# Designing a minibinder against a GCN5-related N-acetyltransferase

The surface covered by this 86-residue minibinder combined β-strands, a neighbouring helix and a positively charged loop of a GCN5-related N-acetyltransferase from Gloeocapsa sp. PCC 7428.

Target sequence: MRSQPCMETRRLHENDLELLASAIWLLIPEEDRSDNIASDAYLKQALTDKNCYFILSEIDSTLIGYLSAFRFPAVETTSFQVYLCDIVVDKNFRRKGIGTRMIEELKRCA

Starting binder: MRNPNMKLVGVEVLSSSDKAISVAEEIVEFIEENGVEAEMYPGDGSIEIDFKVSDSSSKAYKILGFIIDRFSDADLKFRLRLEFEQ

Folding the sequences together gives this model.
């Protein structure tokens, strides 16, 4: 009997520092990173910020997707805006709804 | 606790290249094929696409999926603007 791959999509929190660092190095091409490497203190501060969202997708513990977003209150409305700053899906998993799955998780968290 | 409604309200293409313009035009066409009005205009080294579609419509996730996949295929960077009612 064949088991299905285990897919998880979830928001990262302050205790996910090493996982966030791994996602940055594995899913974002080197040319898209800043020249400065973010410190552990900076990443931990970002992970504890309630308006910063980092969402990750994995299949069988392999990183396949990453999303970062920032929630911004709009003073002229009764709503919040969210800027999705980065979204990356592994080339081998395109057109399988991974990106949409991460945005659905963002909606659930926001 | 109420679940917030989500609206997809815009896309910013983080490039003004000929490829970026062509992709943005494809995205506008797809949005309009789904019965949603869209406007495209230039930004500072970027292209802005304004539209509005609620996630209560089946069109929202169809449009969203197309946008994500199309930019991934084109190797172009973009940002999404989402609106949540609280």
């Amino acid at each position: 009997m064949r088991s299905q791959p285990c897919m998880e999509t979830r928001r990262l929190h302050e205790n996910d520092l090493e996982l966030l660092a791994s996602a940055i190095w594995l899913l974002i091409p080197e040319e898209d990173r800043s020249d400065n490497i973010a410190s552990d203190a900076y990443l931990k501060q970002a992970l504890t910020d309630k308006n910063c969202y980092f969402i990750l997708s994995e299949i069988d513990s392999t990183l396949i997707g990453y999303l970062s977003a920032f929630r911004f209150p709009a003073v002229e409305t009764t709503s919040f805006q969210v800027y999705l700053c980065d979204i990356v899906v592994d080339k081998n998993f395109r057109r399988k709804g991974i990106g949409t799955r991460m945005i659905e998780e963002l909606k659930r968290c926001a | 606790m109420r679940n917030p409604n989500m609206k997809l309200v815009g896309v910013e293409v983080l490039s003004s290249s000929d490829k970026a313009i062509s992709v943005a035009e494809e995205i506008v066409e797809f949005i309009e094929e789904n019965g949603v009005e869209a406007e495209m205009y230039p930004g500072d080294g970027s292209i802005e696409i304004d539209f509005k579609v609620s996630d209560s419509s089946s069109k929202a996730y169809k449009i969203l999926g197309f946008i994500i996949d199309r930019f991934s295929d084109a190797d172009l960077k973009f940002r999404l603007r989402l609106e949540f009612e609280q």

The binder's fourth strand paired with the target strand spanning F80 to L84. Its second helix lay against target G99, T100 and I103, and the following loop faced target R94 and R95.

All structures and outcomes here were model predictions, untested by experiment. Each round made substitutions in the reference, the best binder up to that point.

## Round 1: D73Y

For binding to the target, D73Y was predicted to be inconsequential. The binder's loop aspartate had formed salt bridges with target R94 and R95. Tyrosine instead hydrogen-bonded to R94 and rested against it, perhaps offsetting the lost charge pairing. The starting design remained the reference.

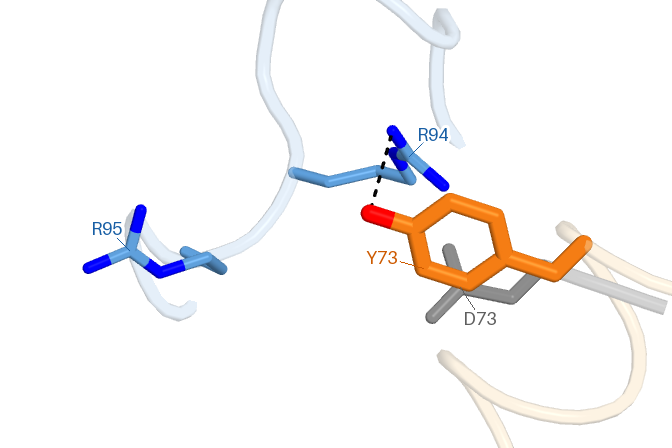
D73Y near target R94 and R95, with the old side chain in gray, the new one in orange and target residues in blue. Throughout, dashed lines are the polar contacts of just the one model drawn; the text follows the consensus of the predictions, so the two can differ.

## Round 2: L80M

The L80M variant, modelled with the target, was seemingly a stronger binder and became the reference. Both residues, on the binder's fourth strand, made a backbone hydrogen bond and a packing contact with target L84. The flexible methionine may have fitted this hydrophobic spot better, though the contacts showed no difference.

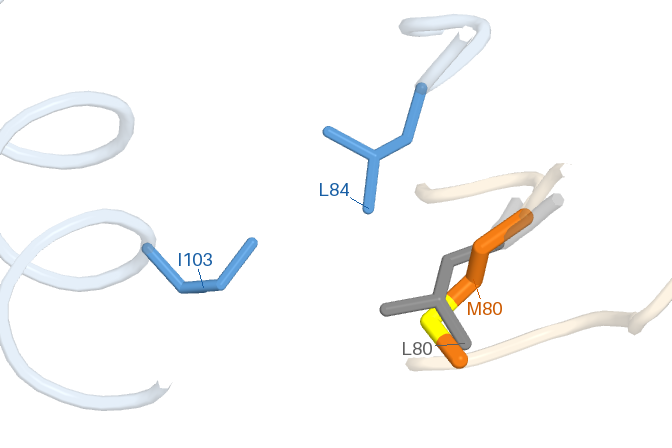
L80M with target L84 and I103.

## Round 3: Y61L+I68T

It seemed from the model that Y61L+I68T lowered affinity, and the pair was dropped. On the binder's second helix, Y61 had lain against target T100 and E104, and I68 against target I87 and G99. The variant could not be placed reliably. Smaller side chains may have weakened the packing, but neither substitution was tried alone.

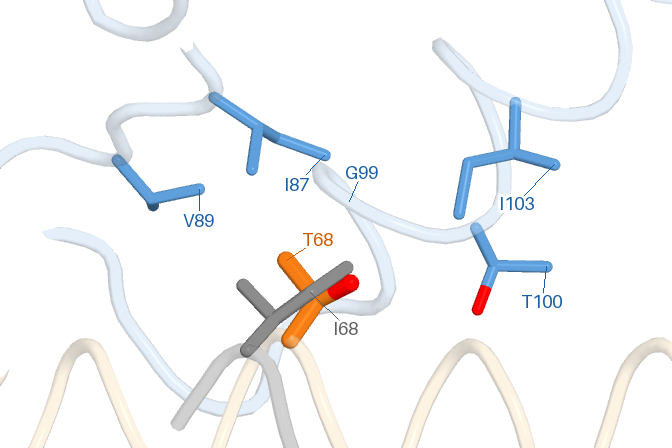
I68T among target I87, V89, G99, T100 and I103.

## Round 4: D73E

The binder bearing D73E was predicted to engage the target about as tightly as the reference, which stayed unchanged. The longer acid kept the salt bridge to target R95 but lost the one to R94. Together with round 1, this suggested a tolerant position.

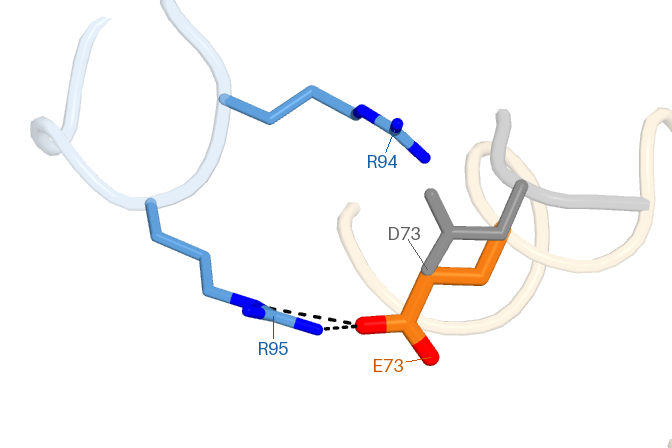
D73E beside target R94 and R95.

## Round 5: G65Q

Calculations indicated that G65Q was neutral toward complex formation, so it was not kept. Glycine and glutamine alike only grazed target T100 from the binder's second helix, so the added side chain apparently found little to hold.

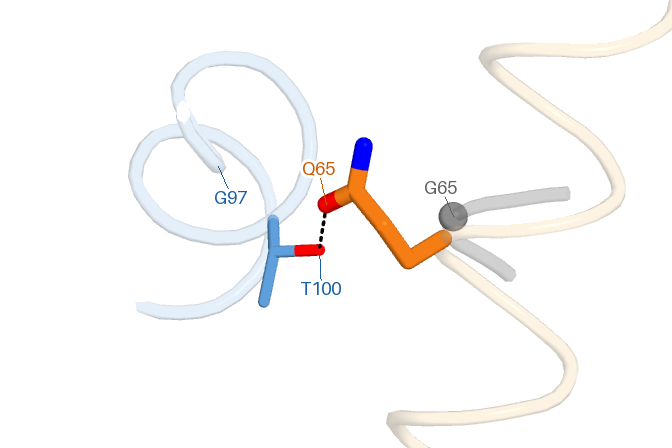
G65Q near target G97 and T100.

## Round 6: L82S

For binding, L82S was predicted to be very harmful and was discarded. Binder L82 had joined the strand pairing at target V82 and nestled against its side chain. With serine, no reliable complex emerged. Serine can make the same backbone bonds, so the loss of hydrophobic bulk was the likelier cause.

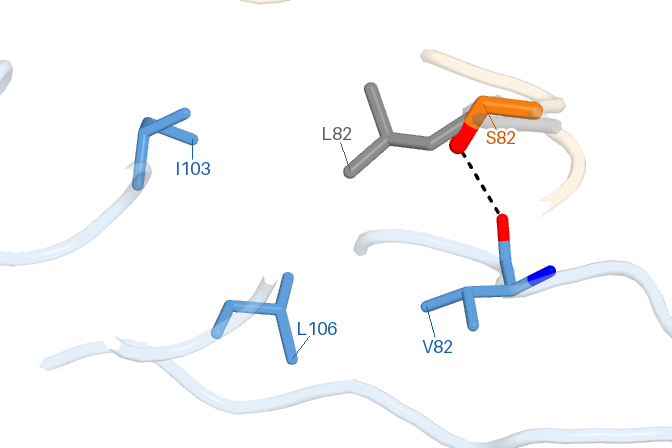
L82S with target V82, I103 and L106.

## Round 7: N3S+F78R

The modelled N3S+F78R variant was seemingly a weaker binder and was set aside. Binder N3, in a loop, had only brushed target K107 and R108, whereas F78, on the fourth strand, had leaned on target I87. The variant's position was uncertain. A charge beside isoleucine was a plausible cause, though it was not isolated.

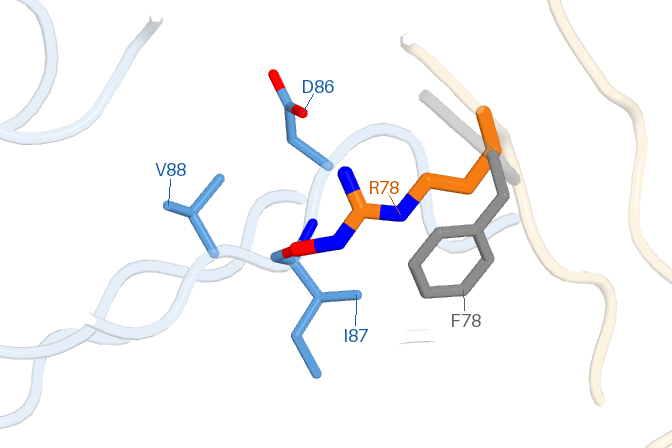
F78R beside target D86, I87 and V88.

## Round 8: R79Q+E85R

R79Q+E85R appeared to leave predicted affinity where it was, and the reference stood. On the binder's fourth strand, Q79 kept arginine's packing against target Y83 and C85 and added hydrogen bonds to Y83 and the C85 backbone. R85 lost glutamate's faint contact with target T78 and S79. Elsewhere, binder K77 gained a salt bridge to target D86, while binder S72 lost a hydrogen bond to target R94.

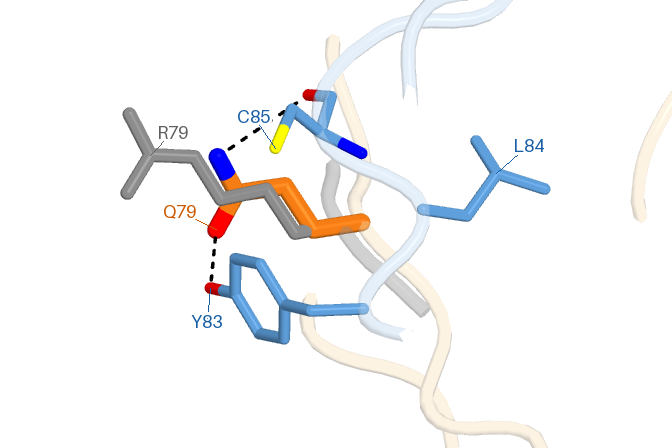
R79Q with target Y83, L84 and C85.

## Round 9: M80Y

The binder bearing M80Y was predicted to engage the target far less tightly than the reference and was rejected. Methionine had sat against target L84, whereas tyrosine yielded no dependable arrangement. Since leucine had also been accommodated, the rigid, hydroxyl-bearing ring was probably too bulky or too polar.

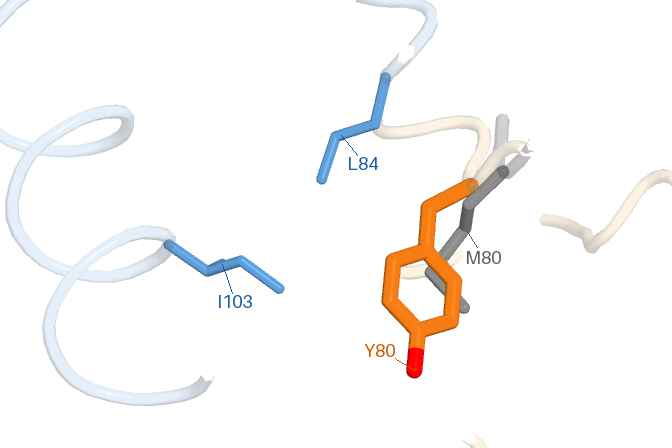
M80Y with target L84 and I103.

## Round 10: M1N+R79Q

Calculations indicated that M1N+R79Q strongly favored complex formation, making this variant the reference. The binder's first residue had no stable target contact before or after, and Q79 touched target C85 but no longer Y83. As in round 8, binder K77 gained its salt bridge and S72 lost its hydrogen bond. The contacts therefore did not explain the gain, and neither substitution could take sole credit.

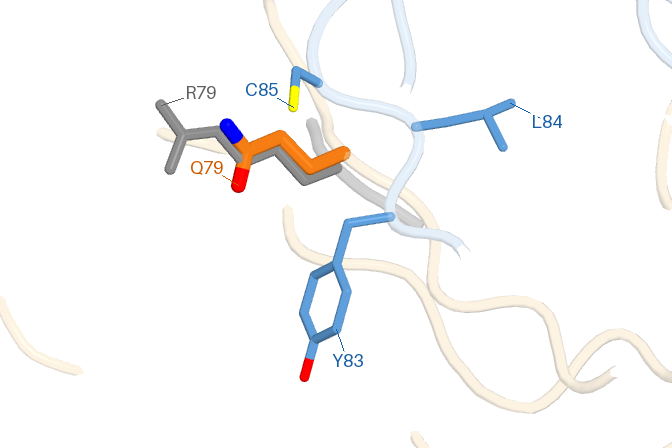
R79Q alongside target Y83, L84 and C85.

## Round 11: D55Y

For binding, D55Y was predicted to make little difference and was not retained. The binder's loop aspartate had formed a salt bridge with target K107. Tyrosine lay against target K107 and E104 and hydrogen-bonded to E104. This may have balanced the loss of the bridge and of some packing by binder M6 and Y61.

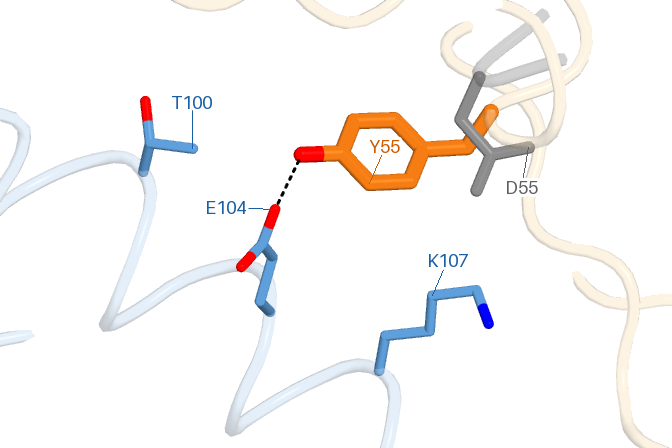
D55Y near target T100, E104 and K107.

## Round 12: E83S

The E83S variant, modelled in complex, was seemingly a weaker binder and was dropped. Glutamate, on the binder's fourth strand, had only skimmed target S79, F80 and Q81, and serine skimmed the last two. Farther away, binder M6 left target I103 and K107, and binder D73 lost its bridge to target R94, although binder P4 and Y61 gained contacts. The cost may have been indirect.

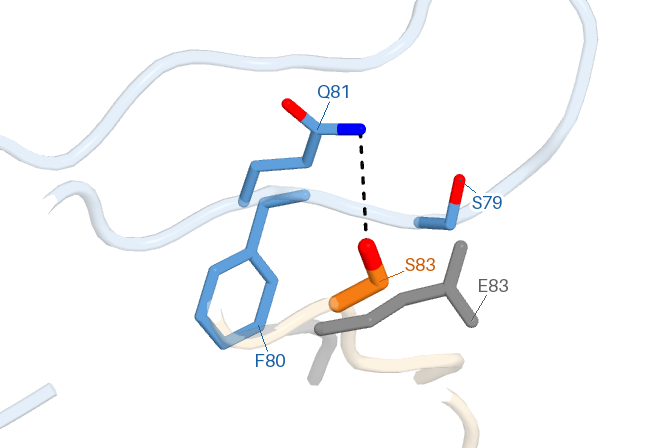
E83S with target S79, F80 and Q81.

## Round 13: M6Q+Q79I

It seemed that M6Q+Q79I left predicted affinity lower, so the reference stood. On the binder's first strand, the polar Q6 gave up methionine's packing against target I103 and K107. Binder I79 touched target Y83 instead of C85. Binder K77 also lost its salt bridge, and binder Q86 its backbone bond to target T78. Either substitution could have been responsible.

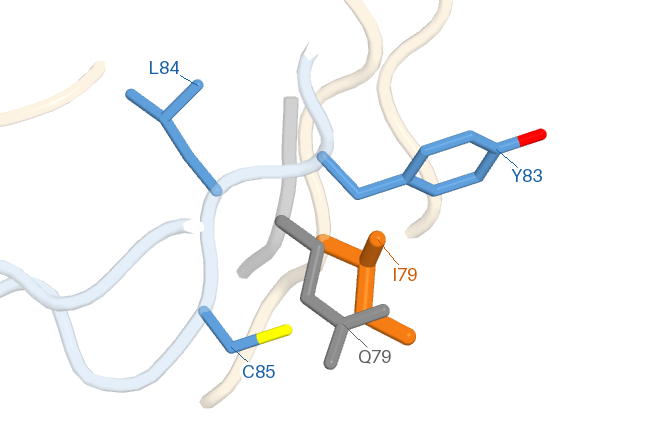
Q79I with target Y83, L84 and C85.

## Round 14: D55Q

The binder bearing D55Q was expected to engage the target far less tightly than the reference and was discarded. Glutamine still touched target K107, with a hydrogen bond involving backbone, but the salt bridge was gone, and binder M6 left target I103 and K107. Since tyrosine had been tolerated, charge alone was not the explanation. Glutamine perhaps lacked the ring's compensating contacts with target E104.

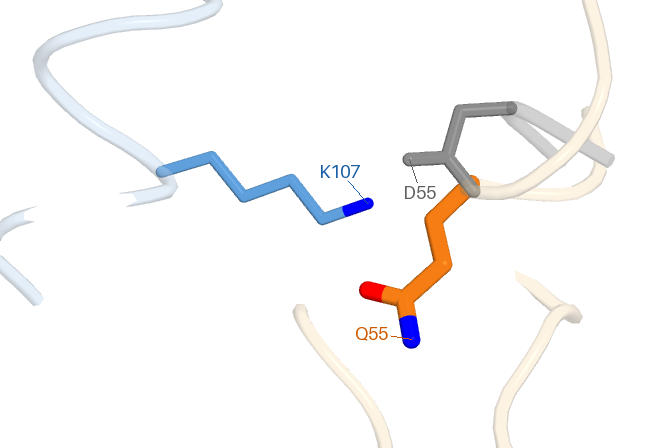
D55Q beside target K107.

## Round 15: K77Q+F84I

Calculations indicated that K77Q+F84I disfavored complex formation, and it was not kept. In the binder's loop, Q77 lost the salt bridge to target D86. On the fourth strand, I84 kept the backbone bond to target F80 and packing against V82, but lost phenylalanine's side-chain contacts with F80, K107 and A110. Both losses plausibly contributed.

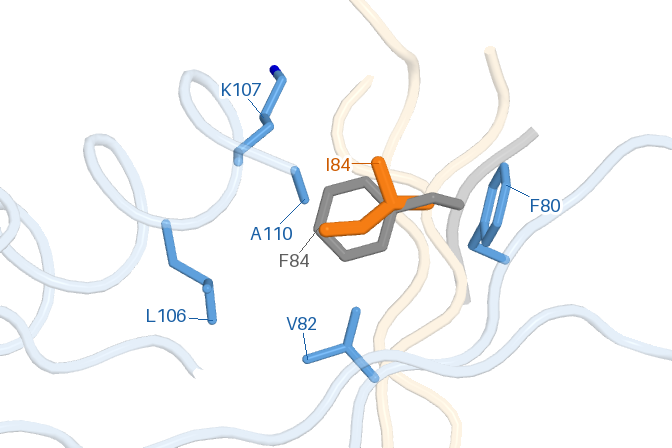
F84I among target F80, V82, L106, K107 and A110.

## Round 16: A74D

For binding, A74D was predicted to be highly beneficial, and the variant became the reference. The binder's loop alanine had made no lasting target contact, whereas aspartate formed a salt bridge with target R94, a likely source of the gain. The interface also rearranged. Binder S58 hydrogen-bonded to target K107 as binder M6 and D55 let go of it, and binder P4 and Y61 reached target F80 and I103, respectively.

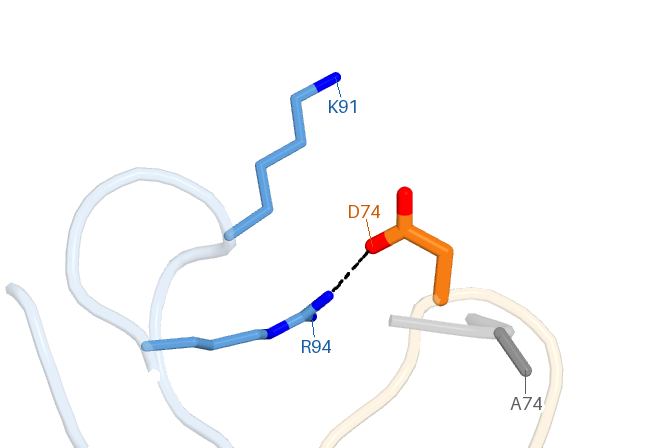
A74D near target K91 and R94.

## Round 17: S58Q+Q79Y

The modelled S58Q+Q79Y variant was seemingly a much weaker binder and was rejected. On the binder's second helix, Q58 lost serine's hydrogen bond to target K107. In the current reference, binder Q79 had hydrogen-bonded to target Y83 and packed against Y83 and C85, but tyrosine kept only C85. Both larger side chains may have fitted poorly, though their effects were not separated.

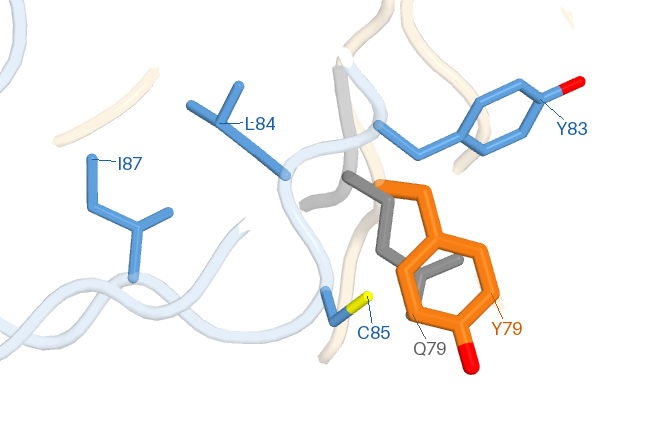
Q79Y with target Y83, L84, C85 and I87.

## What this target wants from a binder

The best design carried M1N+A74D+R79Q+L80M and was predicted, with a confidently modelled interface, to bind far better than the start.

Final binder: NRNPNMKLVGVEVLSSSDKAISVAEEIVEFIEENGVEAEMYPGDGSIEIDFKVSDSSSKAYKILGFIIDRFSDDDLKFQMRLEFEQ

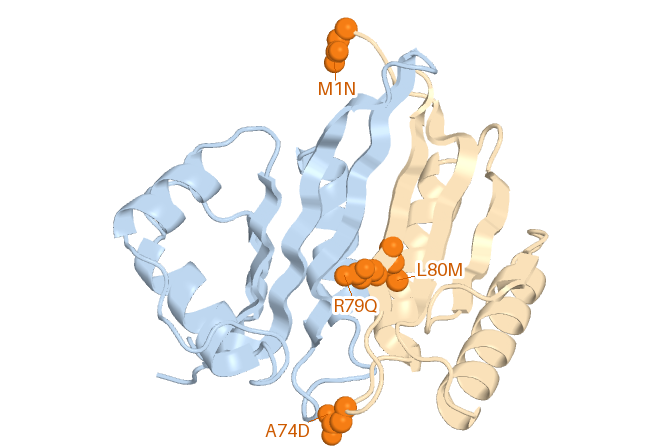
The final complex, with the target in pale blue, the binder in pale orange and side chains that differ from the start as orange spheres.

The predictions favored a binder strand paired with target F80, V82 and L84 and lined with hydrophobic side chains: methionine at binder position 80, leucine at 82 and, less certainly, phenylalanine at 84. Binder Y61, L64 and I68 covered the target helix around I103, while binder D69 hydrogen-bonded at its start.

Around this core, the predictions favored an acid at binder position 74 facing target R94 and retention of glutamate at 83. Glutamine at 79 belonged to the best design, though its effect was never isolated. Positions 65 and 73 tolerated the changes tried.

The clearest things to avoid, by these predictions, were tyrosine at binder position 80, serine at 82 and glutamine at 55. Paired substitutions also advised caution about shrinking 61 and 68, charging 78, or enlarging 58 and 79.